# Mutations in a minibinder for glycine cleavage system protein H

The target is glycine cleavage system protein H from Nocardia thailandica.

Target sequence: MPADLQYTKDHLWVRTEPQGSVTIGITDYGQQLLGDIVELVLPSIGAPVQAGSTGFEVSAVAGYRSFDAPVDGAVAETNPEAFRSPGAVDESPYDTWLLRVEPWCPLTGLLGAAEYQALVEADSRV

Starting binder: MSRDQRRIERLKRELKRRFPETREVIESGETAEEQALALLKWLAEEGDFKLEEDREMVRRVYNLGMNEGFSERQTKVAHAVVLYMLRRQ

Backbone model:
């Protein structure tokens, strides 16, 4: 997993861009738990999102899963290539961003790579 | 013209087309940032929100822009928030 990203307990990766926007995708481990992704249900540009509330949904072979937004803000952009070809998330999860958020609150509660790796190791041993 | 400037212009055209009442609000500002702030303020005050949480979010975005200013990208997002909220009324 990339050392320069932040992570959530729900298996999202988060990249703060130099200009302050936040780019979000699903981690490799998160994709493995989902299985083959069939459809991404992404929010509309301009939609508000709140940390701890549903940000987007994924349809996978095992069923639907919602992911909470990792930050408070408004959706600035969604990735049309990921929307058209969700299998790109399966193949290259860290190169396949899903949405960008313009945050209106400071980011809090995100994990560094070492913390996230420890979480994945603990989870995968069960 | 930057990519964000082009997107702002598309958003303003869509707003005026779908919600003609926004035309005068947009025209009251000289810059895209001023126009976004005018739209947010007008929407917070005059909007017909089903959920008061949505009005409070629009107020929060407005206050952020008034206190901190909006970058060009933030200006684009502010116009998109206005369009999103109007579509849901």

All structures here, and all calls on whether binding rises, falls or holds, are computed rather than measured.

Mutant 1. V77T changes a valine in binder helix 5 that rests against target strand residues A76 and E102. The mutation is predicted to weaken binding greatly, so the starting design remains the current lead. The mutant has no reliable placement on the target. Threonine is close to valine in shape, which suggests that the difficulty lies in burying a hydroxyl where a methyl group sits.

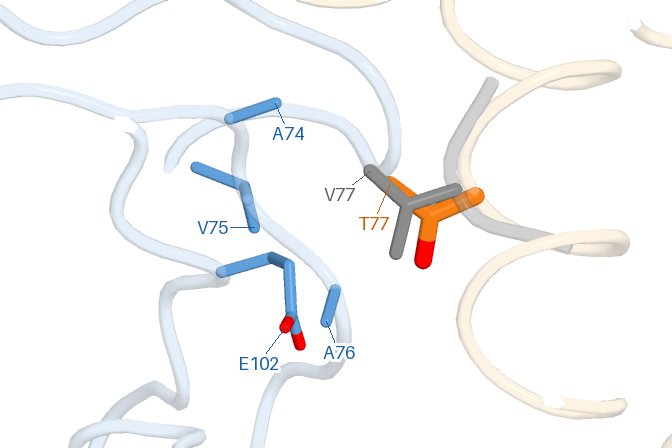
V77T beside target A76 and E102, with the old side chain in gray, the new one in orange and target residues in blue. Dashes in these pictures mark polar contacts in a single prediction; the text counts only contacts that most of the models share.

Mutant 2. R7E reverses a charge in binder helix 1, where the arginine has no steady contact with the target. In silico, affinity improves over the current lead, and R7E is carried forward. The glutamate makes no lasting contact either, but binder R60 now leans on target W104. The effect appears indirect, and the contacts do not reveal how it arises.

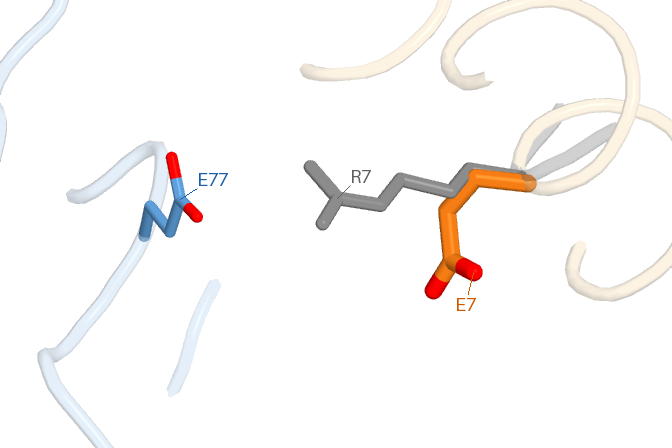
R7E, shown with target E77.

Mutant 3. A80M lengthens a small side chain in binder helix 5 that touches target loop residue I45. The predicted strength of binding shrinks, and alanine stays. Methionine reaches target A76 instead of I45, while binder R73 stops packing against target Q19. The longer side chain may fit poorly in the alanine's space and nudge the helix.

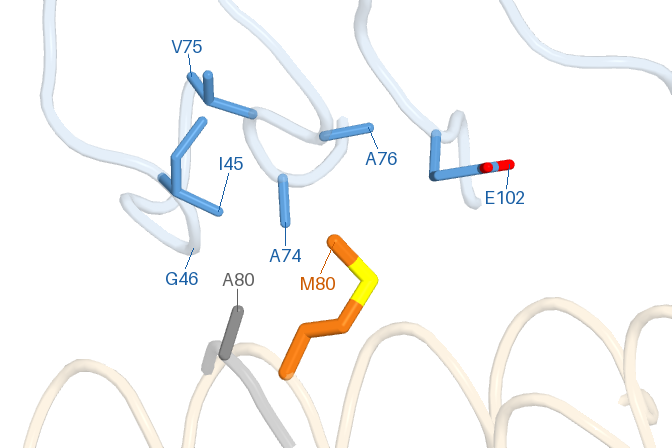
A80M among target I45, G46 and A76.

Mutant 4. T22V, M57N and M85Y come together. Binder T22 in helix 2 has no regular target partner, M57 in helix 4 lies against target P48 and W104, and M85 in helix 5 also meets P48. Computationally, this mutant binds comparably to the current lead, and it is not adopted. Binder V22 stays out of contact, N57 keeps only W104, and Y85 still meets P48. The mutations may each matter little, or their effects may cancel.

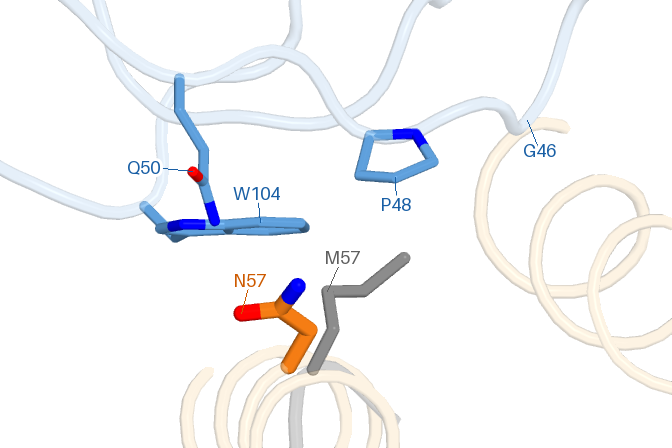
M57N with target P48 and W104.

Mutant 5. R60L, R73Y and V77S alter binder helices 4 and 5. R60 touches target W104, and V77 sits against target A76 and E102. R73 lies along target Q19 and E102, hydrogen bonding to the backbone of the first and forming a salt bridge with the second. Modelled binding suffers severely, and the set is dropped. No dependable complex emerges. Serine at 77 is a plausible cause, given the result with threonine, but this mutant cannot separate the three mutations.

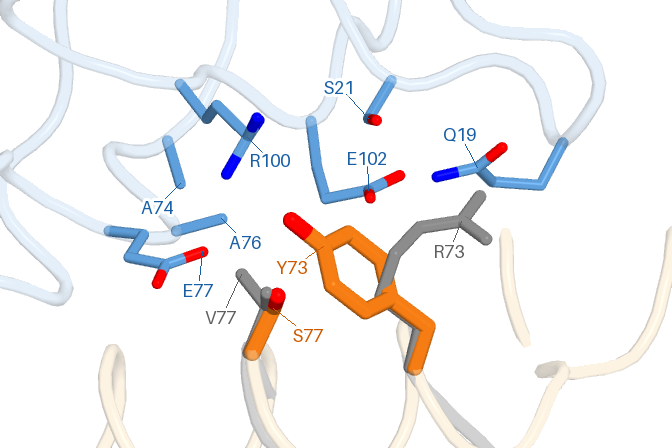
R73Y and V77S laid onto the earlier design's pose, with target Q19, A76 and E102.

Mutant 6. V77I adds a carbon to the binder valine that contacts target A76 and E102. Compared with the current lead, it is predicted to reduce affinity, so valine is retained. Isoleucine keeps both partners, while binder A80 loses touch with target I45. Nonpolar character alone seems insufficient at 77, where the space probably suits the smaller valine.

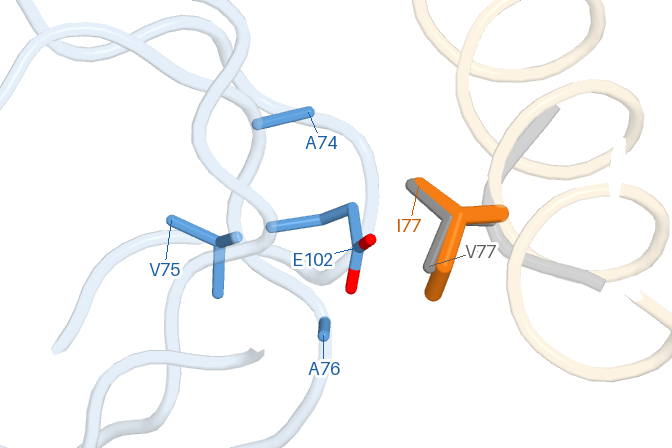
V77I next to target A76 and E102.

Mutant 7. K76E reverses the charge of a lysine in binder helix 5 that only grazes target A76. The mutation is expected to weaken binding sharply and is discarded. The binder no longer has a well-defined position on the target. So light a contact hardly explains the loss, but charge might: target E77 and E102 belong to this patch, and they could attract lysine and repel glutamate.

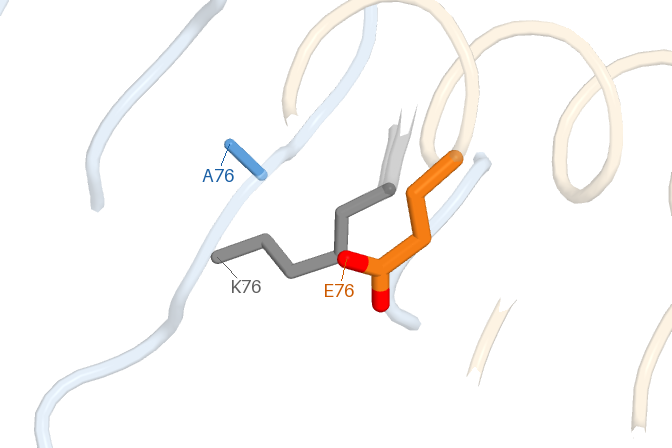
Binder mutation K76E with target A76.

Mutant 8. R73Y, now alone, replaces the binder arginine that lies along target Q19 and E102, with a hydrogen bond to the Q19 backbone and a salt bridge to E102. In silico, affinity improves, and this mutant becomes the current lead. Tyrosine settles against target S21 and A76 and hydrogen bonds to target E77, while binder A80 loosens from target I45. A rigid ring lying on the strands, anchored by its hydroxyl, may be worth more than an exposed salt bridge. R73Y by itself therefore does not account for mutant 5.

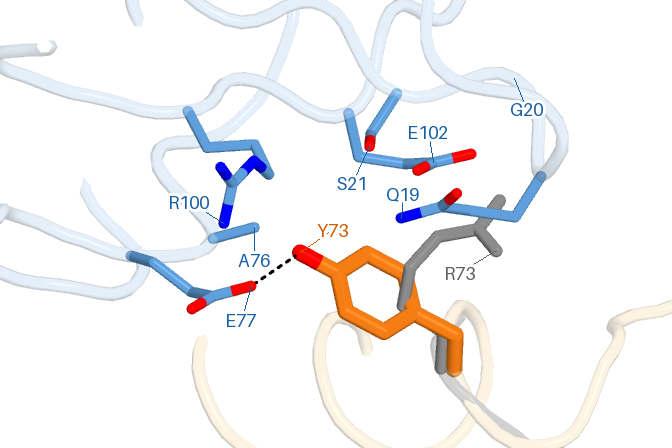
R73Y with target Q19, S21, A76, E77 and E102.

Mutant 9. L51S puts a small polar residue in a binder loop, where leucine has no persistent target contact. The computed strength of binding holds about level, and the current lead is unchanged. Serine does not engage the target either, which probably explains the tolerance.

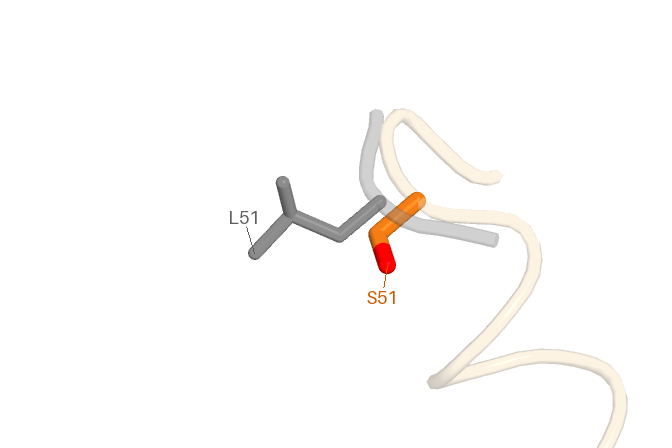
L51S, with no target residue near enough to draw.

Mutant 10. Y73N, A80L and Y84L all fall in binder helix 5. Y73 contacts target S21, A76 and E77, A80 brushes target I45 and G46, and Y84 covers target S44, G46, A47 and P48. Computationally, the mutant binds far less favorably than the current lead, and none of its mutations is kept. No trustworthy pose is found. Removing both rings while enlarging residue 80 plausibly spoils the fit along the helix, though the share of each mutation is unknown.

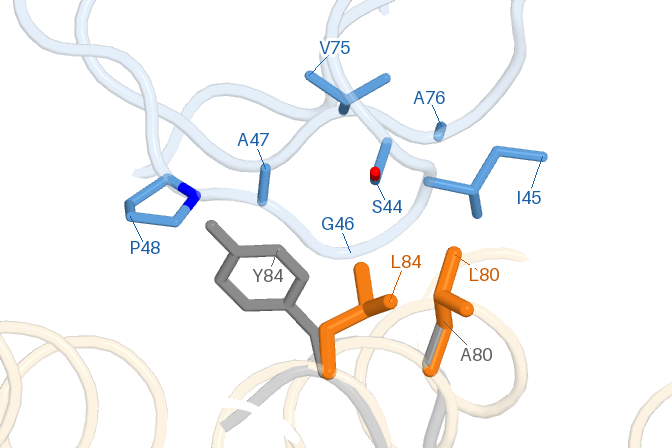
Y84L and A80L laid onto the earlier design's pose, with target S44, I45, G46, A47 and P48.

Mutant 11. M57N, now alone, shortens the methionine in binder helix 4 that spans target P48 and W104. Predicted binding improves, and the mutation joins R7E and R73Y in the current lead. Asparagine keeps W104, gives up P48 and gains no partner, so the contacts do not explain the improvement. The difference from mutant 4 could reflect either the accompanying mutations there or the presence of binder Y73 here.

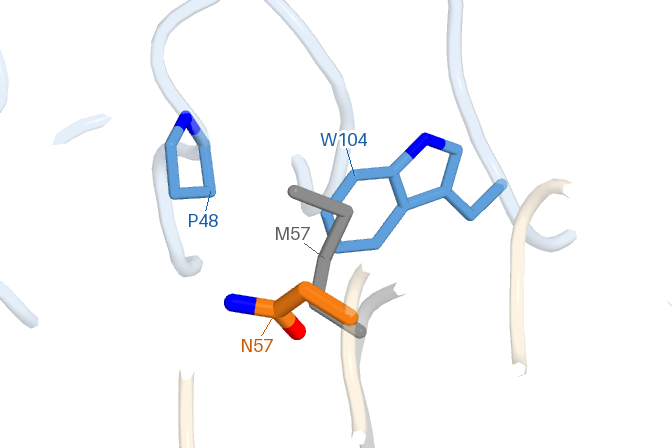
M57N alongside target P48 and W104.

Mutant 12. E33R reverses a charge in binder helix 3, where glutamate has no stable target partner. Compared with the current lead, it is predicted to roughly preserve affinity, and it is not taken up. Arginine also stays clear of the target, so the charge at this position seems to matter little.

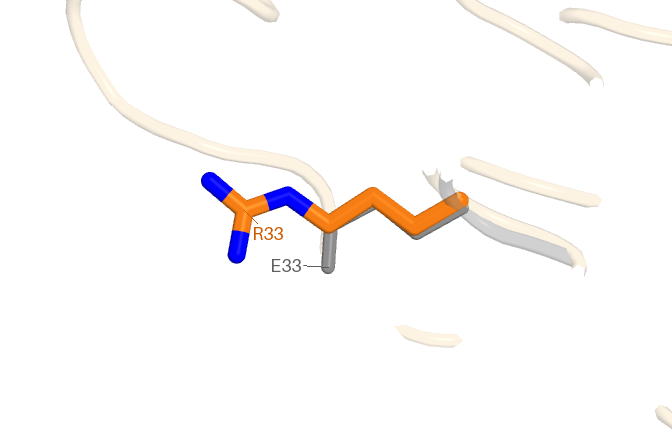
E33R, with no target residue within drawing range.

Mutant 13. E7R restores the original arginine in binder helix 1, replacing a glutamate that makes no sustained target contact. The reversal is predicted to weaken binding greatly, and E7 stays. Arginine still has no steady partner, yet the binder adopts a different pose. This agrees with mutant 2 and suggests that residue 7 acts through long-range electrostatics or the binder's own structure.

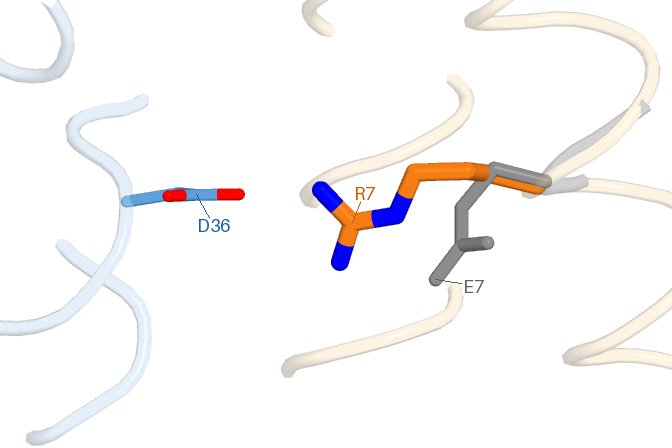
E7R with target D36, the old binder laid onto the new pose.

Mutant 14. L64W enlarges a leucine in binder helix 4 that rests on target loop residue W104. In silico, affinity declines steeply relative to the current lead, which keeps its leucine. The new tryptophan still meets W104, but binder R60 loses that contact and binder N57 gains a hydrogen bond to target Q50. The bulky ring probably changes how helix 4 is seated, at a cost that the added bond does not repay.

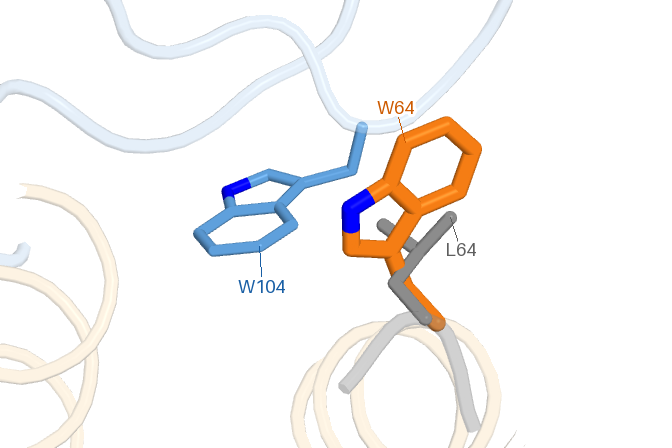
L64W beside target W104.

Mutant 15. Y84Q removes the ring in binder helix 5 that lies across target S44, G46, A47 and P48. The modelled strength of binding shrinks drastically, and tyrosine is retained. The binder shifts to another pose, with Q84 against the target's V61. The small residues and proline of the original patch likely offer a shallow surface that a flat ring covers better than a flexible polar chain.

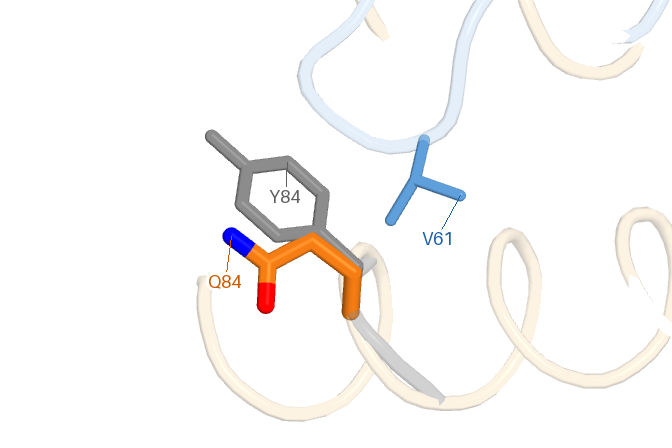
Y84Q with target V61, the old binder laid onto the new pose.

Mutant 16. V81S replaces the valine in binder helix 5 that sits over target G46. Computationally, the mutant binds much less favorably than the current lead and is set aside. Its position on the target cannot be assigned with confidence. Glycine leaves the target backbone open to close packing, and serine is probably too small and polar to cover it as valine does.

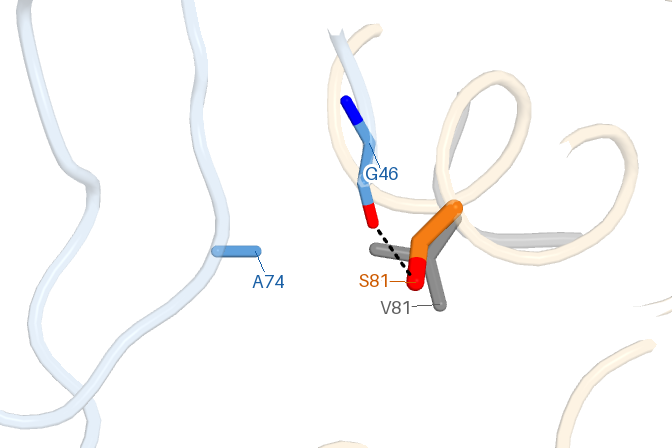
V81S near target G46 and A74.

Mutant 17. E33R, L51S and N57Y are combined. Binder E33 and L51 lie outside the interface, while N57 touches target W104. Predicted binding improves, and all three mutations are carried forward. R33 and S51 remain out of contact, but Y57 lies against target P48 and W104 and hydrogen bonds to both W104 and the backbone of target G73. Binder Y73 also reaches target Q19, and binder V77 reaches W104 as binder R60 leaves it. Since E33R and L51S each change little alone, the tyrosine's mix of packing and hydrogen bonding is the likeliest source of the gain, although N57Y is not tested separately.

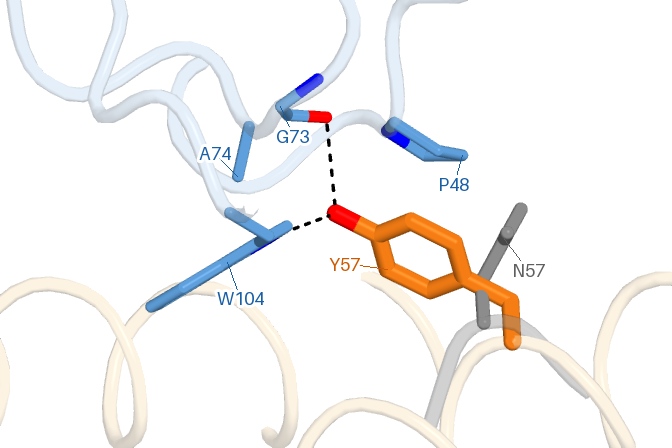
N57Y with target P48, G73 and W104.

Mutant 17 is the best design overall. It differs from the start by R7E, E33R, L51S, M57Y and R73Y, is predicted to bind far better, and has a confidently modelled interface.

Final binder: MSRDQREIERLKRELKRRFPETREVIESGETAREQALALLKWLAEEGDFKSEEDREYVRRVYNLGMNEGFSEYQTKVAHAVVLYMLRRQ

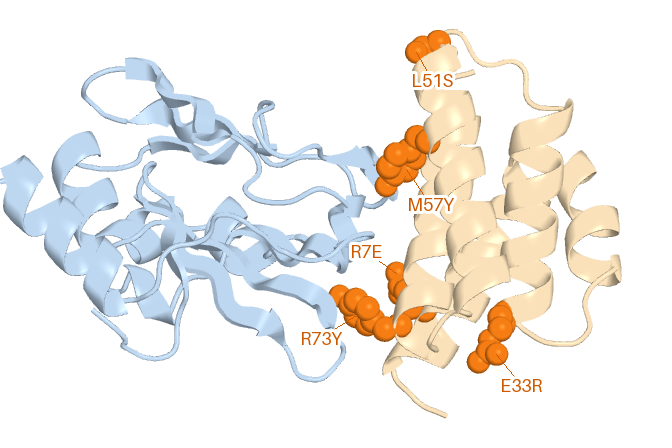
The whole final complex, with the target in pale blue, the binder in pale orange and the side chains that differ from the start as orange spheres.

The predictions favor a binder that lays helices 4 and 5 across the target's strands and neighboring loops, with tyrosine at three positions. Binder Y57 engages target P48, G73 and W104, binder Y73 covers target Q19, S21 and A76 while bonding to E77, and binder Y84 lies over target S44 to P48. Between these rings, compact nonpolar side chains do best: valine at 77 and 81, and alanine at 80. Binder V61 and L64 pack against target W104, binder M85 meets target P48, and binder Q74 hydrogen bonds to target E102, though positions 61 and 74 are never varied.

For charge, the predictions favor lysine at binder 76, which forms a salt bridge with target E77 in the final model, and glutamate at binder 7 despite its lack of direct contact. They disfavor reversing either charge, placing small polar residues at 77 or 81, replacing the ring at 84, or adding bulk at 64, 77 or 80.